A nanobody against an archaeal TATA-box-binding protein

The target was the TATA-box-binding protein of a Candidatus Bathyarchaeota archaeon: MKLLREEGFIIKNLPDIIVQNMVSSADIGGKVDLEAGFDVLDNVMYEPGQFPGLIYRMAEPKVVMLLFASGKFVITGAKNEEQIYEAVEKINEILWEHDLIY

The starting nanobody and first reference, numbered sequentially along its chain like the target: QVQLVESGGGLVQPGGRLRLSCAASGFTDNIIEMQWYRQSPGTERELVAAILLVIGETDYGDSVKGRFTISRDNAKTTVYLEMNSLKPEDTATYYCSAYVDFRFYWGRGTQVTVSS

The predicted pose of the binder on its target:
């Protein structure tokens, strides 16, 4: 049942979210392996000599996320708070699923 | 000291055009996003346009889409707002903002008045 897994996952792993107008930030609570992320994730750009974060283009909701090795990340392009929470939940699940957090 | 300095505001007729500039100085970290907001007396600030500086991705408020264009210079320290087909309802103080190191910084604003 998807509901039980989502409730447990949300309670256990929900990042700390700060909404700041059109730009929001969150903290995953662990470090992120950006080089491994670049190797395994779709729709990413990572050029650390140009910008220290991994740039992730999420299609649904349509947002751009900037992931930093510290586990902090920026969400931009969301139209409302619901999209921000949706995007944070999805990226958190993606990062854990690919074993990119520790 | 970090600064955002807006310029280019003024009085213009309906249907006219203006170009606003916002020059950023004193920032030592990468500027993530720069934005234009506007506010009329008695209203809340509203987003006009935003540009994600690292990749040039833009976004616009619904009331200005198709009429206003945000852009950046090559050094990514100045952003512009090209304002076309101006209407009286575009009258406001226009503020530049920058998102840097998880904080917003604001300029002092520049007045745009659209009146016949």
């Amino acid at each position: 049942m998807k509901l039980l897994r989502e409730e447990g996952f949300i309670i256990k792993n929900l990042p700390d979210i700060i909404v700041q107008n059109m730009v929001s930030s969150a903290d995953i609570g662990g470090k992120v392996d950006l080089e491994a992320g670049f190797d395994v994730l779709d729709n990413v750009m990572y050029e650390p000599g140009q910008f220290p974060g991994l740039i992730y283009r999420m299609a649904e909701p349509k947002v751009v996320m900037l992931l930093f090795a510290s586990g902090k990340f920026v969400i931009t392009g969301a139209k409302n708070e619901e999209q921000i929470y949706e995007a944070v939940e999805k990226i958190n699940e993606i990062l854990w699923e690919h074993d990119l957090i520790y | 000291q970090v600064q955002l300095v807006e310029s280019g505001g003024g009085l213009v007729q309906p249907g006219g055009r203006l170009r606003l500039s916002c020059a950023a100085s004193g920032f030592t970290d990468n500027i993530i996003e720069m934005q234009w907001y506007r506010q009329s007396p008695g209203t809340e600030r509203e987003l006009v346009a935003a540009i994600l500086l690292v990749i040039g991705e833009t976004d616009y408020g619904d009331s200005v889409k198709g009429r206003f264009t945000i852009s950046r210079d090559n050094a990514k320290t100045t952003v512009y707002l090209e304002m076309n087909s101006l209407k009286p309802e575009d009258t406001a103080t226009y503020y530049c903002s920058a998102y840097v190191d998880f904080r917003f910084y604001w300029g002092r604003g520049t007045q745009v008045t659209v009146s016949s």

Nothing here was measured: every structure and outcome came from computational prediction.

1. The first mutant changed I to R at position 32, in the binder's CDR1, where the isoleucine lay against target L66 and V74. It ranked far lower than the reference and was dropped. The model could not place it on the target with confidence. Arginine probably brought a long, charged side chain to a hydrophobic patch that offered nothing to balance the charge.

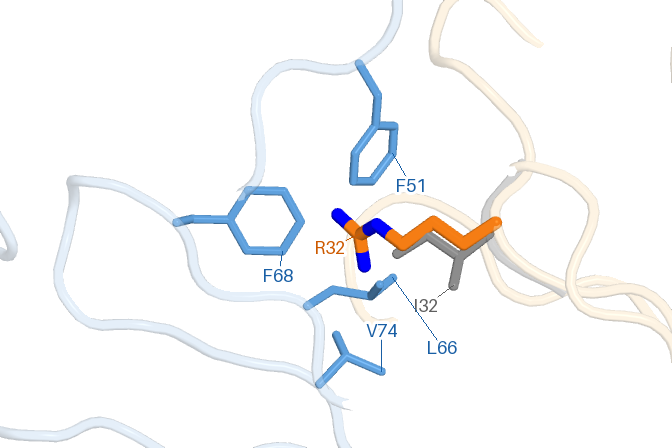
I to R at position 32, overlaid on the reference pose, with the old side chain in gray, the new one in orange and target F51, L66, F68 and V74 in blue. These views use one predicted model apiece and draw its polar contacts as dashes; a bond that most other predictions lack is treated as absent in the text.

2. Next came Y to H at position 99, in CDR3, whose tyrosine rested on target V23 and V74. This mutant was predicted to bind worse, so the tyrosine stayed. No reliable complex emerged. Histidine is smaller and more polar, and may have covered the two valines less well.

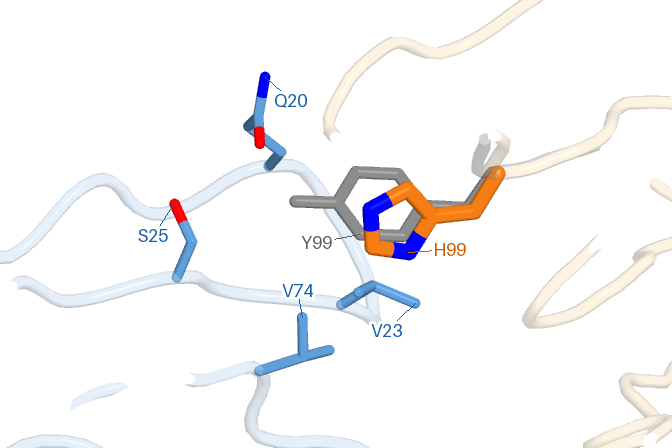
Y to H at position 99, overlaid on the reference pose, near target Q20, V23, S25 and V74.

3. The mutation E to F at position 33 replaced a CDR1 glutamate that hydrogen-bonded to target T76. The calculation strongly disfavored it, and the reference stood. Its binding mode was uncertain. A phenyl ring cannot take over the bond to a threonine hydroxyl, and its bulk may have added to the cost.

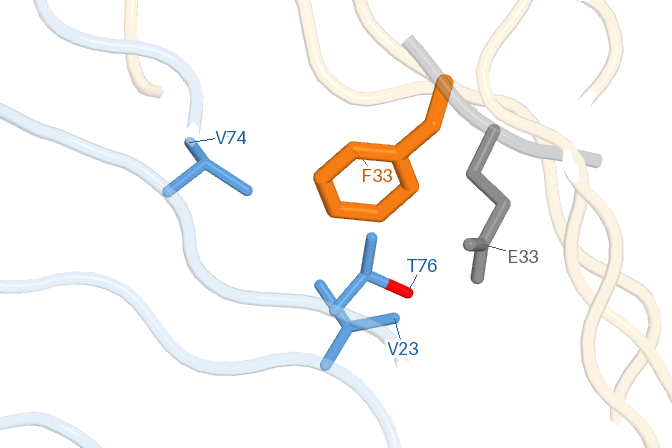
E to F at position 33, beside target V23, V74 and T76.

4. This mutant combined N to V at position 30, L to F at position 52 and Y to K at position 99. The original residues touched target F51, the V64 and T76 pair, and the V23 and V74 pair, respectively. By the model it was much less likely to bind, and all three mutations were discarded. With no dependable structure, blame could not be assigned, though a charged lysine seemed a poor match for two valines.

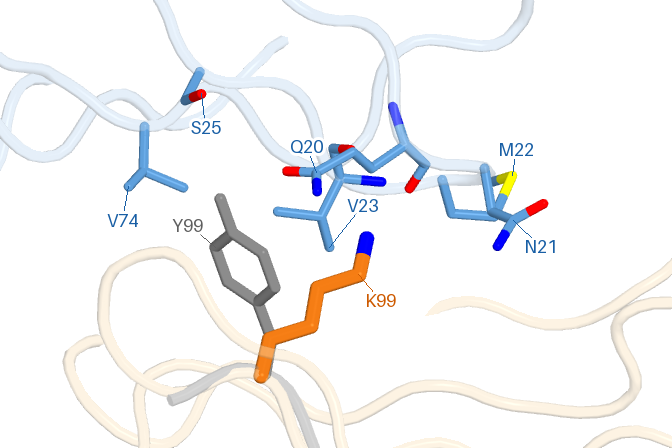
Y to K at position 99, overlaid on the reference pose, near target V23, S25 and V74.

5. The mutations I to F at position 32 and F to G at position 102 came together. Binder I32 contacted target L66 and V74, while F102, in CDR3, lay across target S25, F68, K72 and V74. The pair ranked far lower and was not kept. The model settled on no convincing arrangement. Glycine removed a well-connected ring and the new ring at 32 may have been too bulky; either could have been enough.

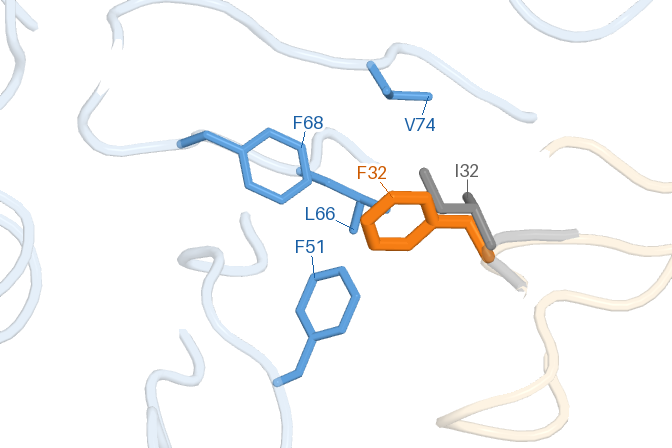
I to F at position 32, overlaid on the reference pose, among target F51, L66, F68 and V74.

6. In CDR2, V to D at position 54 replaced a valine that sat against target F51 and I55. Predicted binding was far worse, and the reference was unchanged. The mutant could not be docked reliably. Aspartate is close to valine in size, so the likely trouble was the cost of taking its charge out of water and setting it against nonpolar residues.

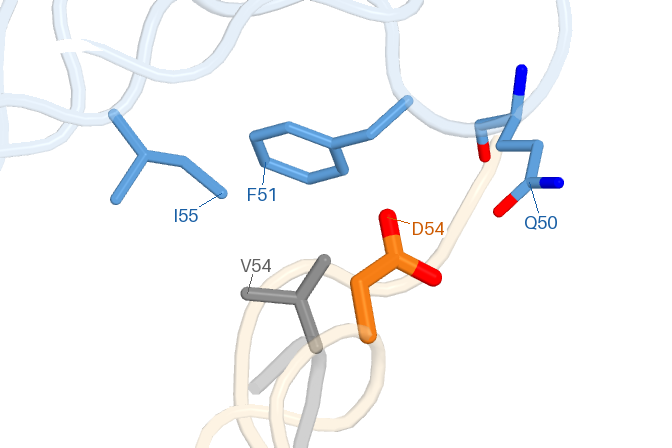
V to D at position 54, next to target Q50, F51 and I55.

7. The mutation N to F at position 30 altered a CDR1 asparagine that touched target F51. The mutant ranked higher and became the reference. The new ring kept that contact and also reached target Q50 and P52, while binder I55 traded its contact with target I55 for one with V64. Aromatic rings pack well against both prolines and other aromatics, so the gain probably came from covering more of this target loop.

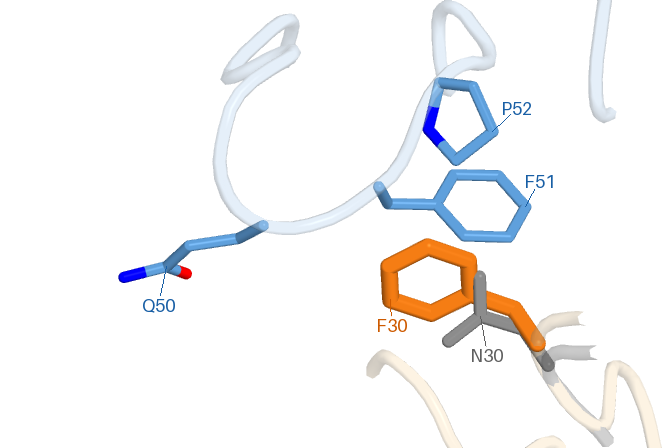
N to F at position 30, against target Q50, F51 and P52.

8. The next mutant carried F to W at position 102, where the phenylalanine met target S25, F68, K72 and V74. It ranked about level with the reference, which was retained. Tryptophan kept those partners and added target F73. Elsewhere, binder I55 regained target I55 and binder I32 lost V74. The site apparently had room for a larger ring, without a clear reward for it.

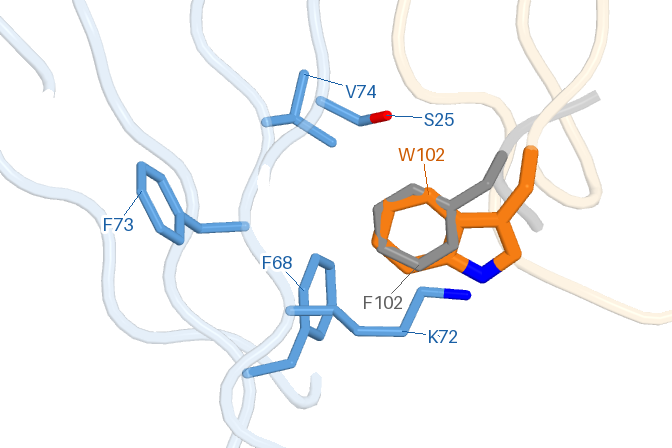
F to W at position 102, with target S25, F68, K72, F73 and V74.

9. The same phenylalanine, with the same partners, was then changed by F to L at position 102. The calculation disfavored this mutant, and it was set aside. The binder shifted on the target, leaving the leucine only grazing target E6 and S25. Since tryptophan had been tolerated, the site seemed to need a broad, flat ring, and hydrophobicity alone was not enough.

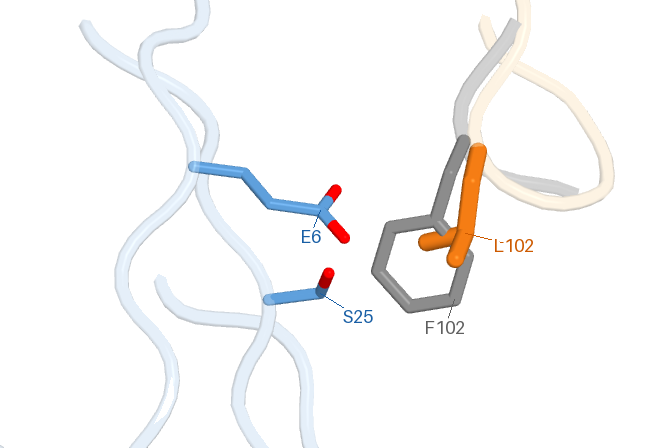
F to L at position 102, with the old binder overlaid on the new pose, near target E6 and S25.

10. Back in CDR2, I to F at position 55 replaced an isoleucine in contact with target V64. The mutant was far less likely to bind, by the model, so the isoleucine remained. No trustworthy placement was found. Both side chains are hydrophobic, which pointed to shape: a rigid ring may not have fitted where the branched chain did.

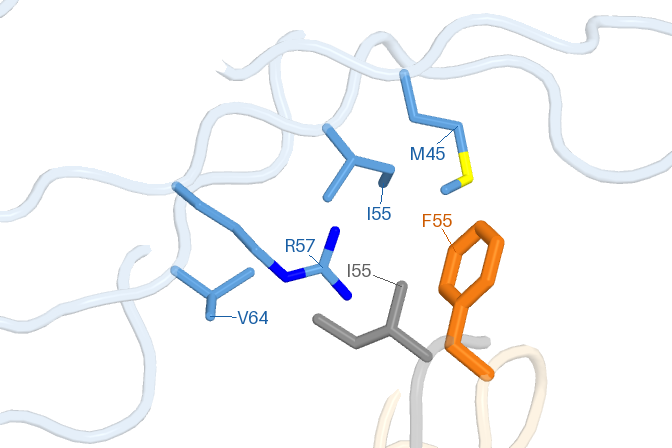
I to F at position 55, near target M45, I55, R57 and V64.

11. This mutant joined E to D at position 57, F to W at position 102 and F to W at position 104. Binder E57, in CDR2, formed a salt bridge with target R57; F102 covered the patch around target F68; and F104, in CDR3, lay on target Q20 and V23. It was predicted to bind better, and all three mutations entered the reference. The shorter D57 kept the salt bridge, and W102 again reached target F73. W104 added target N21 and a hydrogen bond to the backbone of Q20, using a ring NH that phenylalanine lacks. Binder Q35 also bonded to the N21 backbone, and binder I32 gained target F51, while I32 and Y99 both lost V74. The new backbone bonds were a plausible source of the gain, especially as W102 alone had made little difference, but neither D57 nor W104 was tested singly.

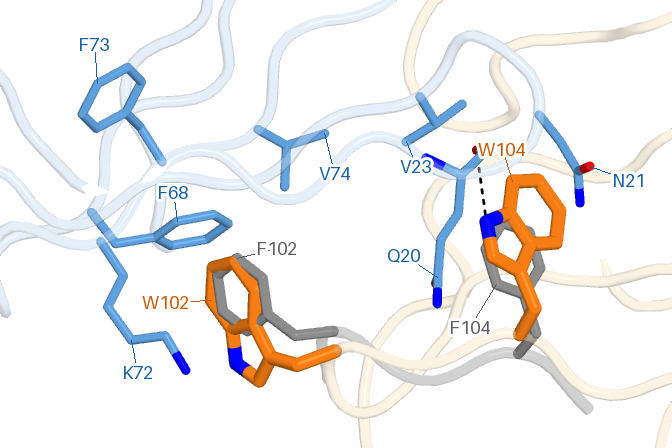
F to W at positions 102 and 104, with target Q20, N21, V23, F68, F73 and V74.

12. Then came E to Q at position 33 with D to S at position 101. The glutamate touched target V23 and hydrogen-bonded to T76, whereas the CDR3 aspartate had no lasting contact with the target. The calculation favored the pair, and this mutant became the reference. Q33 kept the same interactions and S101 stayed clear of the target, so the contacts did not explain the gain. Shedding negative charge near a largely nonpolar surface may have helped, at either position.

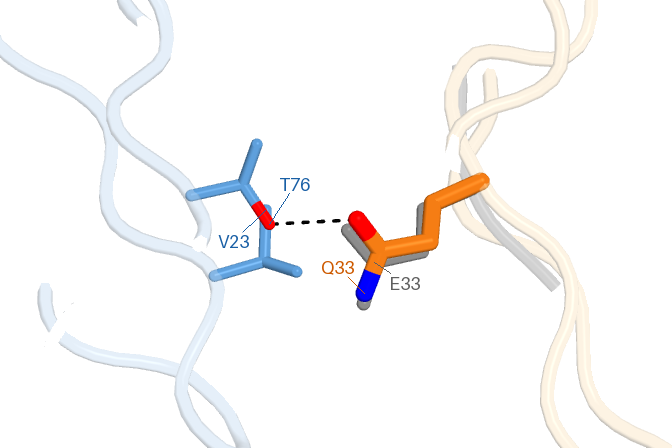
E to Q at position 33, beside target V23 and T76.

13. The mutations Q to S at position 33 and D to G at position 57 replaced the partners of target V23 and T76, and of target R57, respectively. Together they ranked far lower, and neither was carried forward. Serine only brushed V23 and made no bond to T76, and glycine gave up the salt bridge. The binder moved, forming new contacts with target M22 and S25 but losing CDR2 contacts with M45, I55 and V64. The two polar links had probably helped hold it in register, though their separate roles were unresolved.

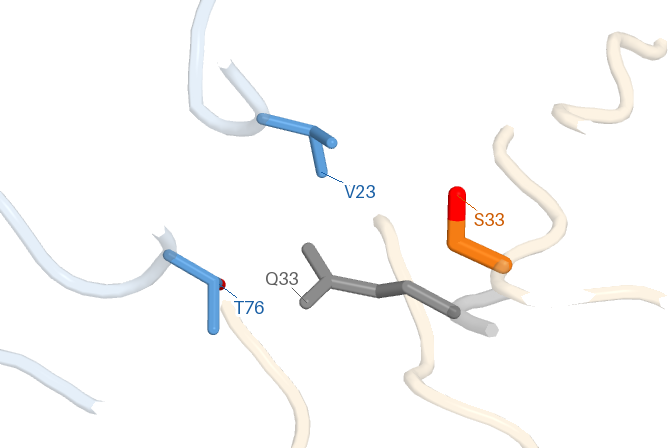
Q to S at position 33, near target V23 and T76.

14. The next mutant had I to M at position 32, Q to I at position 33 and Y to W at position 99. Binder I32 touched target F51 and L66, Q33 touched V23 and bonded to T76, and Y99 lay on V23. It was predicted to bind much worse and was dropped. M32 extended to target F68 and V74, but I33 kept only V23, and W99 left V23 for glancing contact with S25 and V74. Binder L52 also slipped from T76. Those losses may have outweighed the methionine's wider reach.

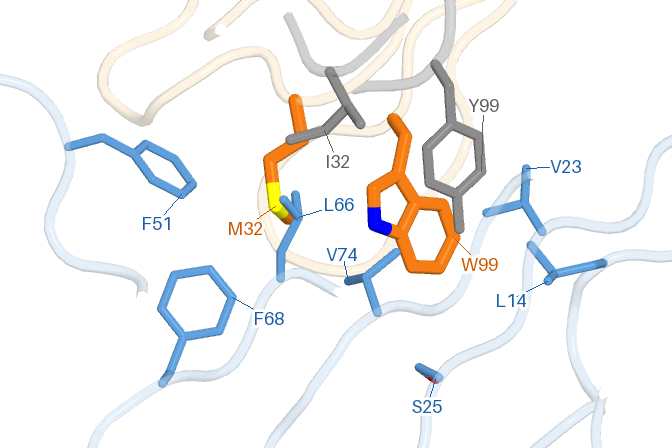
I to M at position 32 and Y to W at position 99, with target V23, S25, F51, L66, F68 and V74.

15. This mutant combined F to P at position 30, Q to V at position 33 and I to P at position 55. Binder F30 covered target Q50, F51 and P52; Q33 met V23 and T76; and I55 touched target M45, I55 and V64. It was heavily disfavored by the calculation, leaving the reference in place. In a shifted complex, P30 had no stable partner, V33 held only V23, and P55 held only target I55. Besides the lost packing and hydrogen bond, the prolines may have distorted CDR1 and CDR2.

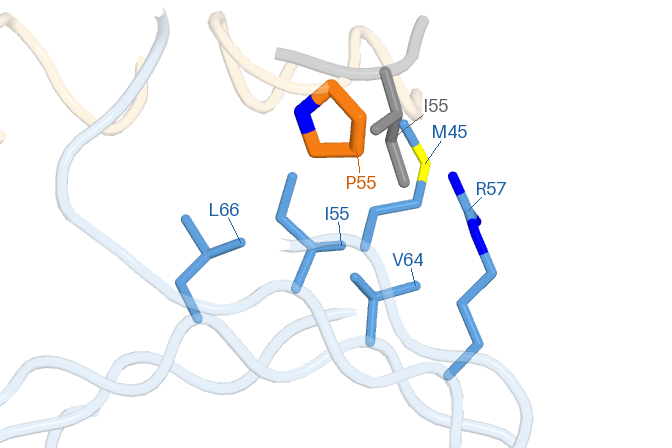
I to P at position 55, near target M45, I55, R57, V64 and L66.

16. Another mutant paired F to D at position 30 with W to F at positions 102 and 104. Binder F30 lay on the target's F51 loop, W102 spanned S25, F68 and K72 to V74, and W104 engaged Q20, N21 and V23. It ranked far lower and was not adopted. D30 only skimmed F51 and P52, F102 lost F73, and F104 kept just V23, without the backbone bond. The two rings had performed alike at 102 before, so positions 30 and 104 were the likelier causes.

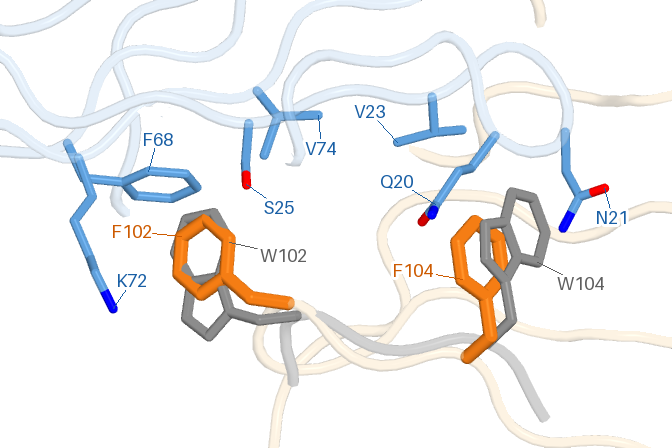
W to F at positions 102 and 104, with target Q20, N21, V23, F68, K72 and V74.

The best design was mutant 12, which ranked far higher than the start and had a confidently modelled interface. It carried N to F at position 30, E to Q at 33, E to D at 57, D to S at 101, and F to W at 102 and 104.

Its sequence was: QVQLVESGGGLVQPGGRLRLSCAASGFTDFIIQMQWYRQSPGTERELVAAILLVIGDTDYGDSVKGRFTISRDNAKTTVYLEMNSLKPEDTATYYCSAYVSWRWYWGRGTQVTVSS

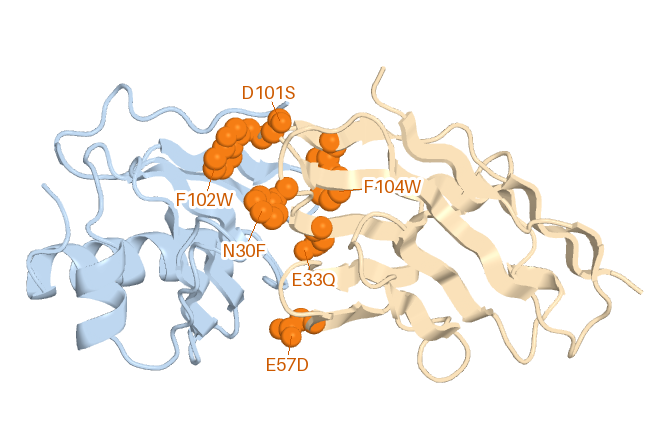
The final complex, with the target in pale blue, the binder in pale orange and the side chains that differ from the start as orange spheres.

Overall, the predictions favored a binder that covered the target's largely hydrophobic strands and the neighboring F51 loop with well-fitted nonpolar side chains. Aromatic rings were preferred at binder position 30, against target Q50 to P52, and at 102, where phenylalanine or tryptophan suited the patch around F68. The best design also had tryptophan at 104, bonded to the Q20 backbone, and tyrosine at 99, over V23. Branched aliphatic residues at binder positions 32, 52, 54 and 55 met target F51, L66, V64, I55 and M45, and no mutant that replaced one ranked higher.

The favored designs also kept two polar anchors: a side chain at 33 able to reach and hydrogen-bond to target T76, glutamine in the best case, and an acid at 57 facing target R57. The predictions argued against charge at 32 or 54, a ring at 33 or 55, histidine at 99 and leucine at 102. Every mutant that lost the bond to T76 ranked far lower, although most of those carried other mutations too.